# Minibinder substitutions at the interface with a YbaK/EbsC family protein

The target was a YbaK/EbsC family protein from *Streptomyces*.

Target sequence: MALWVGMGKMGQVLNWLPLDDARDLVAQPVYERLTSSLDGEELRTVEVAEIDVDYAAGDALCEHYGVPWEDAANCLLISAVRGPVTFYAACLMRPGSRSDLNGAVRRFLGARQVKMMSRDQALELSAMEYGSITAVGLPKEWRVLVDSGFESSRSMVMGSGLLRSKLRISMDSFCKATGGEFVPGLTRA

Starting binder sequence: MFSDEDYDLVDEILQILQTEGPELTLEGNTVNVSPPGKRDKITKSYELTDKERELYIIMYKELMK

In silico complex, binder last:
């Protein structure tokens, strides 16, 4: 029984549903990528849970809903320039860390310049809600860079493309759907 | 005019803005973090130096256009 004091924290358990029971809870490009990239058995293990948007931020998600910090992933969209070419990428990192854009990220991409996407660009190119943009369902030509600390994780909890829910996916299925590349030193302390 | 240290905190705050989608408000030298649409429910605050505040204003505007 939940205590009156702190009831939200003690009584708040995420209701993880199979993707098939929750397709309206994820952004369309997320759903399309998962269904096109994963077989039926893999797809049945992808889960979605509705959340209170007040607790969507990484620290609050972990504290309020008890999501292990080791499983939580934030996604940052960037643009990069190499020679005459502009290209795009996503950086995945744990809450409380930040991607080293002008250092490790720029060097790994071989880019002359790296910067965060503006809000309008991120919204237009992802077709996802700002604050829940996720690596699953981004255009296929985009690079997906993953903090190498995630190599030991069996699963991740991340944005669904919609603010009102979170996606839970195994690491193997995530890499299959996104082509994620693990990058040592991606983040700064 | 701006040092590398001036960018560190501002960059951290703005990456949180994109990745988690909070509402950010600047009051004096304090950036308050709140859930979208609920400015009075502050969950975290960052105290900025005068130089960090100046840089935050520039970079926030560029990011959010």
């Amino acid at each position: 029984m939940a205590l009156w004091v702190g009831m939200g924290k003690m009584g708040q358990v995420l209701n993880w549903l199979p993707l098939d029971d929750a397709r309206d809870l994820v952004a369309q490009p997320v759903y399309e990528r998962l269904t096109s990239s994963l077989d039926g058995e893999e797809l049945r293990t992808v889960e979605v849970a509705e959340i209170d948007v007040d607790y969507a931020a990484g620290d609050a998600l972990c504290e309020h809903y008890g999501v292990p910090w080791e499983d939580a992933a934030n996604c940052l969209l960037i643009s990069a320039v190499r020679g005459p070419v502009t290209f795009y990428a996503a950086c995945l990192m744990r809450p409380g860390s930040r991607s080293d854009l002008n250092g490790a990220v720029r060097r790994f991409l071989g880019a002359r310049q790296v910067k965060m996407m503006s809000r309008d660009q991120a919204l237009e190119l992802s077709a996802m809600e700002y604050g829940s943009i996720t690596a699953v369902g981004l255009p296929k030509e985009w690079r997906v860079l993953v903090d190498s600390g995630f190599e030991s994780s069996r699963s991740m909890v991340m944005g669904s493309g919609l603010l009102r829910s979170k996606l839970r996916i195994s690491m193997d299925s995530f890499c299959k759907a996104t082509g994620g590349e693990f990058v040592p030193g991606l983040t700064r302390a | 005019m701006f040092s590398d240290e001036d960018y560190d905190l501002v960059d951290e705050i703005l990456q949180i803005l994109q990745t988690e989608g909070p509402e950010l408000t600047l009051e004096g030298n304090t950036v308050n973090v709140s859930p979208p649409g609920k400015r009075d429910k502050i969950t975290k605050s960052y105290e900025l130096t005068d130089k960090e505040r100046e840089l935050y204003i520039i970079m926030y505007k560029e990011l959010m256009k």

All structures and effects reported here were computational predictions, not measurements.

## The binder's first helix and adjoining loop

The first variant combined D11E and K65R. Binder Asp11 had formed a salt bridge with target Arg98, and Lys65 a backbone hydrogen bond with target Asp120. For this variant, predicted affinity held steady, and the starting design remained the incumbent. Arg65 kept the backbone bond, while Glu11 lost the salt bridge, which therefore seemed dispensable.

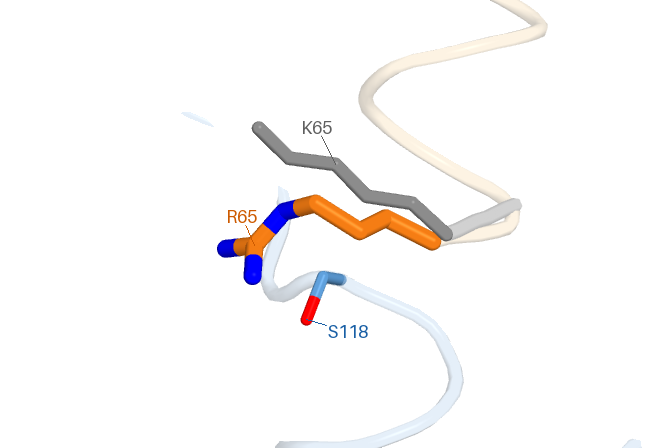
K65R beside target Ser118, with the old side chain gray, the new one orange and the target blue. The close-ups each come from a single predicted structure, whose polar contacts are dashed; only those that persist from model to model count as bonds in the text.

D11E was next paired with E20Q, at a loop glutamate that had hydrogen-bonded to target Asn74 and the Gly58 backbone. Per the model, the pair probably lowered affinity. Gln20 lost contact with Asn74, a plausible cause since D11E had been tolerated before.

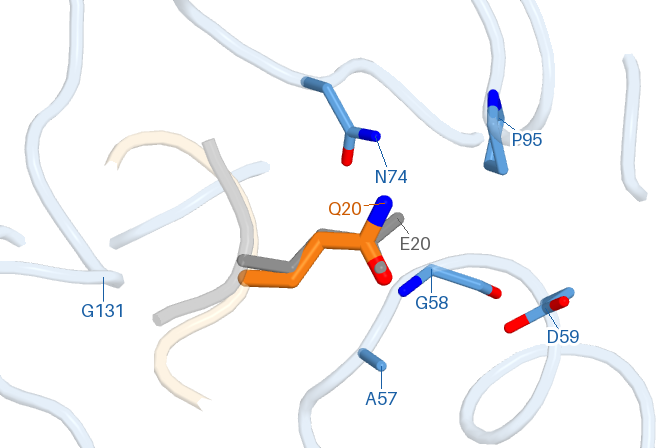
E20Q near target Ala57, Gly58 and Asn74.

Q15W and E20T replaced that glutamate and Gln15, which had touched target Leu76, Arg98, Ser99 and Met116. Swapping them in left a much weaker predicted binder. Trp15 reached target Met93 but lost the hydrogen bond to Ser99's backbone, and Thr20 lost Asn74. Either substitution could have been responsible.

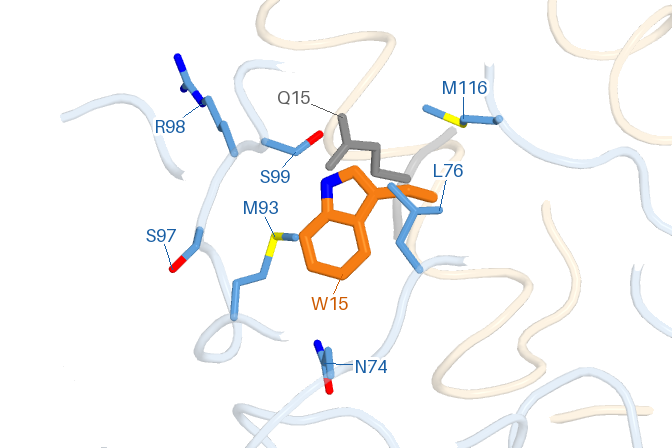
Q15W among target Leu76, Met93, Ser99 and Met116.

D8W replaced an aspartate salt-bridged to target Arg98 and Arg188, and I16R an isoleucine without a stable contact. With both on the binder, predicted affinity increased, and this variant became the incumbent. Trp8 lay against both arginines, and Arg16 paired with target Asp59. Aromatic rings pack well against arginine, but the new salt bridge could equally have explained the gain.

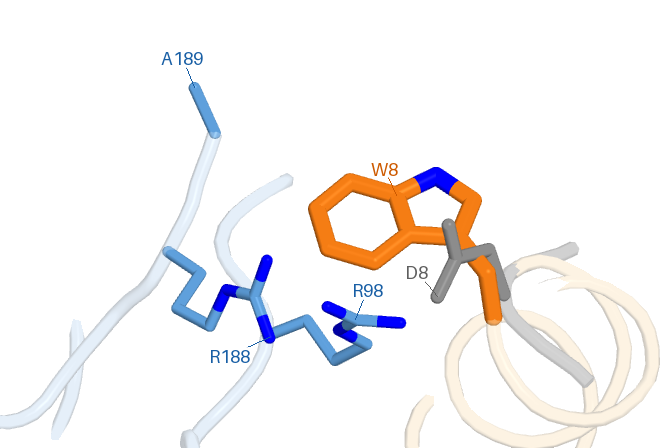
D8W with target Arg98, Arg188 and Ala189.

D11N and P22I altered Asp11, by now only grazing target Arg98, and Pro22, a strand residue with no regular partner. Once they were in place, the binder was predicted to bind more tightly, and both were carried forward. Asn11 rested on target Met116, Ile22 brushed target Ala57, and binder Gln15 gained hydrogen bonds to target Ser97 and Ser99. The helix may have seated better, though neither substitution was tested alone.

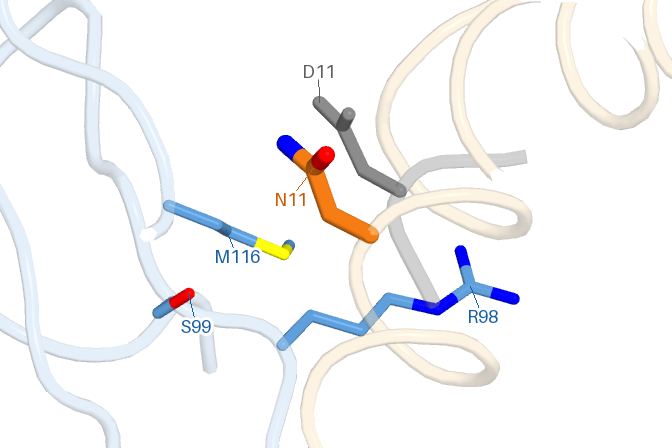
D11N with target Arg98, Ser99 and Met116.

## Around target Met116, Arg188 and Tyr130

E5K and L14E changed two helix residues: Glu5, paired with target Arg188, and Leu14, lying against target Met116. For this variant, predicted affinity declined sharply. Lys5 found no partner, and binder Trp8 lost Arg188. Glu14 stayed against Met116, so both the charge reversal and a carboxylate on a nonpolar surface were plausible costs.

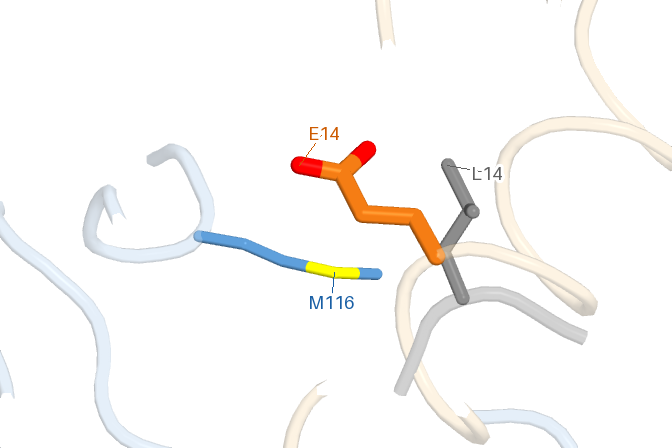
L14E beside target Met116.

L14D and E20R replaced the same leucine and Glu20, which had bonded to target Ala57, Gly58, Asn74 and Gly131. Per the model, they probably lowered affinity greatly. The binder could not be placed reliably, leaving no contacts to explain the loss.

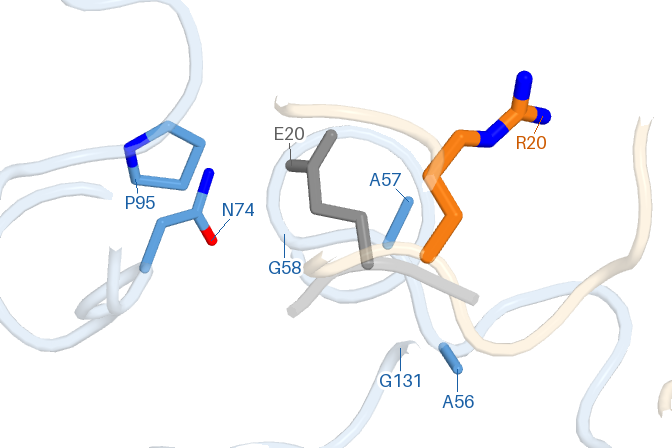
E20R near target Ala57, Gly58, Asn74 and Gly131.

W8D removed the ring touching target Arg98, Asp100 and Arg188, and K38D a loop lysine salt-bridged to target Asp54. Swapping in both aspartates gave a weaker predicted binder. Asp8 paired with Arg188 but sat close to the like-charged Asp100, while Asp38 disengaged. Both sites may have been too acidic for added negative charge.

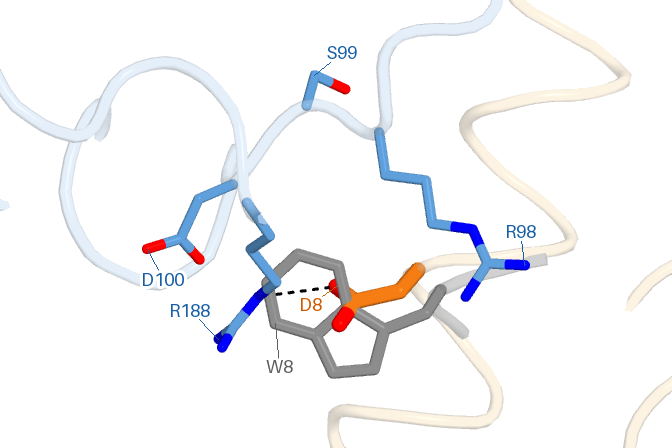
W8D with target Arg98, Asp100 and Arg188.

Y7I and L17G changed Tyr7, which had skimmed target Asn102, and Leu17, which had leaned on target Tyr130. With this pair, computed affinity fell far below the incumbent's. Ile7 remained peripheral, Gly17 hardly reached Tyr130, and binder Gln15 lost two hydrogen bonds. Glycine may have cost both packing and helix stability, although Y7I could have contributed.

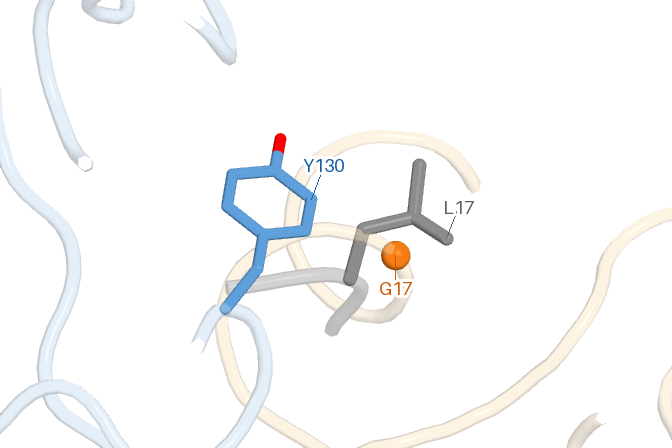
L17G beside target Tyr130.

## Binder position 20 and target Asn74

Q15L and E20N replaced Gln15, in contact with target Leu76, Ser97 and Ser99, and Glu20, the partner of target Asn74. Once both were introduced, the binder was predicted to bind as before, and the incumbent stayed. Leu15 nestled against target Leu76 and Met93, perhaps offsetting its lost hydrogen bonds. Asn20 kept the bonds to target Asn74, Ala57 and Gly131, suggesting that charge was unnecessary here.

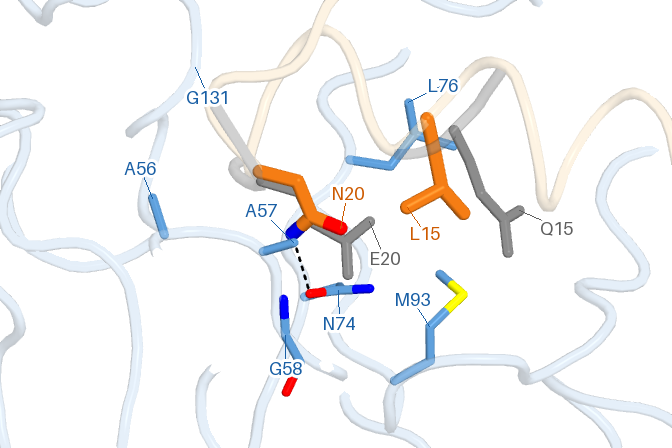
E20N and Q15L with target Ala57, Asn74, Leu76 and Met93.

E20N was then combined with L63I, at a second-helix leucine that had contacted target Met116 and the Arg119 backbone. For this variant, predicted affinity was essentially unchanged, and neither substitution was kept. Ile63 preserved both contacts and Asn20 again bonded to Asn74, consistent with two conservative replacements.

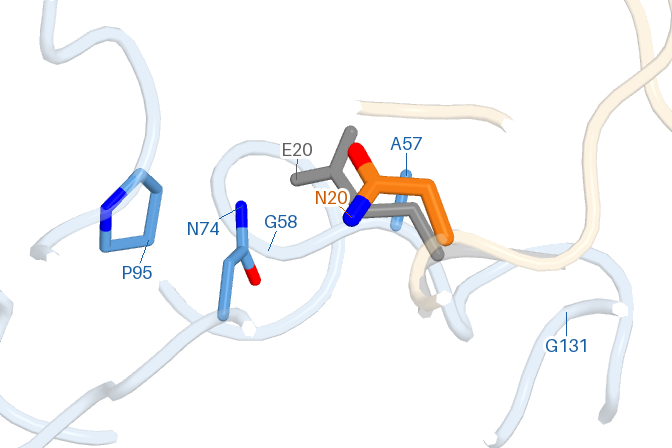
E20N near target Ala57, Asn74 and Gly131.

E12R and E20Y replaced Glu12, salt-bridged to target Arg98, and again Glu20. Per the model, affinity probably dropped steeply. Arg12 placed a positive charge against Arg98. Tyr20 still bonded to Asn74 but lost the backbone bonds to target Ala57 and Gly131. Repulsion, a bulky ring displacing the loop, or both could have been at work.

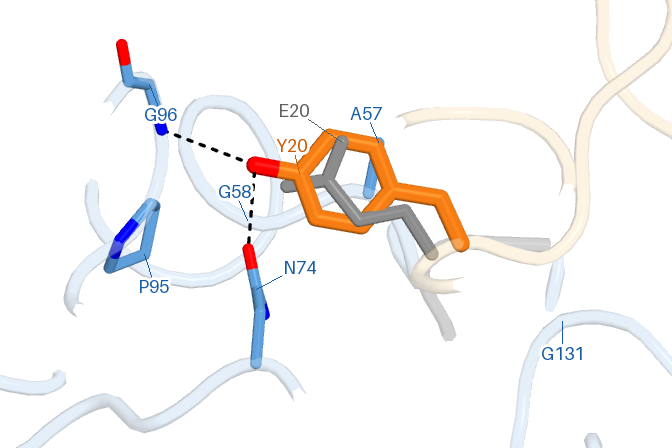
E20Y among target Ala57, Asn74, Gly96 and Gly131.

## The binder's loops and C-terminus

P35D, at a strand proline resting on target Asp54, accompanied K65R, at the terminal lysine bonded to target Asp120. Swapping these in left a far weaker predicted binder. Asp35 scarcely met Asp54, and binder Gln18 lost backbone bonds to target Ser132 and Ile133. Because K65R had been tolerated earlier, repulsion between the aspartates was the likelier cause.

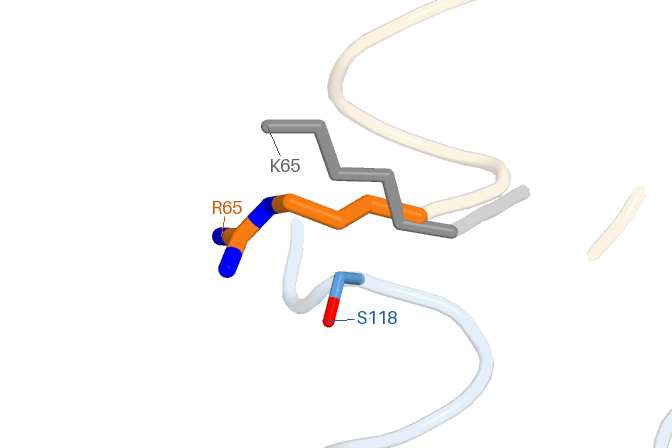
K65R beside target Ser118.

Q18K and K65F changed that lysine and Gln18, a loop residue hydrogen-bonded to the target backbone at Leu77, Met117 and Gly131 through Ile133. With these substitutions, predicted affinity decreased greatly relative to the incumbent. No dependable binding geometry emerged, so disruption of the Gln18 network was only a suspected cause.

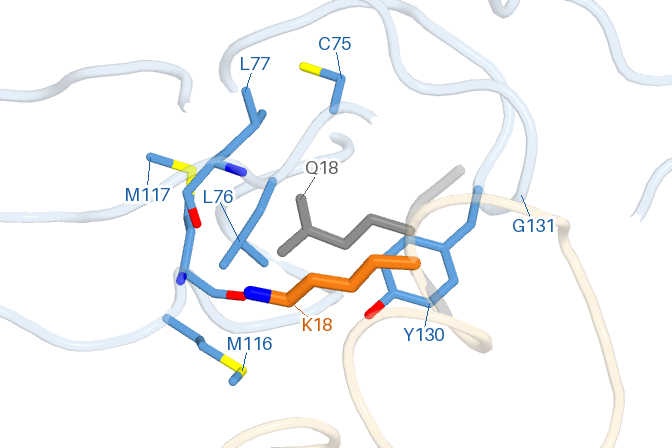
Q18K, laid onto the earlier design's pose, with target Leu77, Met117, Tyr130 and Gly131.

E12F and K65F replaced the partners of target Arg98 and Asp120, respectively. Once both were made, the modelled binder bound about as tightly, and the incumbent was retained. Phe12 covered target Gly96 through Arg98, perhaps compensating for the salt bridge, while Phe65 made no lasting contact. This tolerance pointed to Q18K as the preceding variant's main liability.

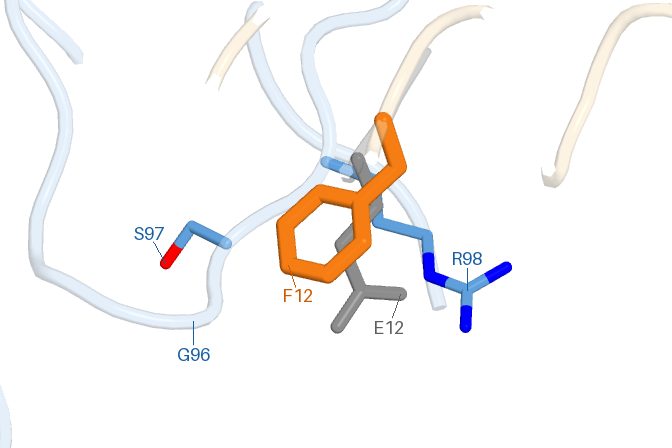
E12F with target Gly96, Ser97 and Arg98.

L9F and P36R altered helix residue Leu9, which had only brushed target Arg98, and loop residue Pro36, which had no consistent contact. For this variant, predicted affinity improved, making it the incumbent. Phe9 packed against Arg98, and Arg36 hydrogen-bonded to the backbone of target Tyr130. Binder Trp8 and Asn11 also gained hydrogen bonds, to target Asp100 and Ser99 respectively. Either substitution could have driven the gain.

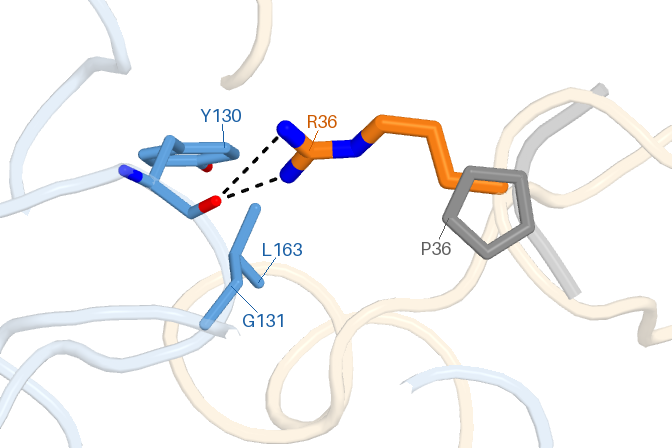
P36R with target Tyr130, Gly131 and Leu163.

## The interface as a whole

The best design carried D8W, L9F, D11N, I16R, P22I and P36R. Its interface was confidently modelled, and its predicted binding was far stronger than the starting design's.

Final binder sequence: MFSDEDYWFVNEILQRLQTEGIELTLEGNTVNVSPRGKRDKITKSYELTDKERELYIIMYKELMK

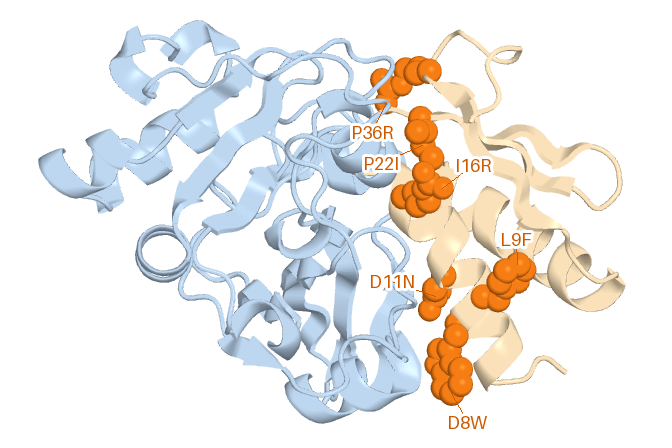
The final complex, with the target pale blue, the binder pale orange and the substituted side chains as orange spheres.

Since substitutions came in pairs, preferences at single positions remained inferences. At the centre, the predictions favored a binder loop with Gln18 bonded to the target backbone and glutamate or asparagine at position 20 engaging target Asn74. Along the first helix, they favored aromatics at 8 and 9 against target Arg98, asparagine at 11, arginine at 16 opposite target Asp59, and leucines at 14 and 17 on target Met116 and Tyr130. Farther along, they favored Pro35 and Lys38 beside target Asp54, and arginine at 36. Binder positions 12, 15, 63 and 65 accepted phenylalanine, leucine, isoleucine and phenylalanine, respectively. The predictions argued against acidic residues at 14, 35 and 38, positive charge at 5, 12 and 18, glycine at 17, and glutamine, threonine, arginine or tyrosine at 20.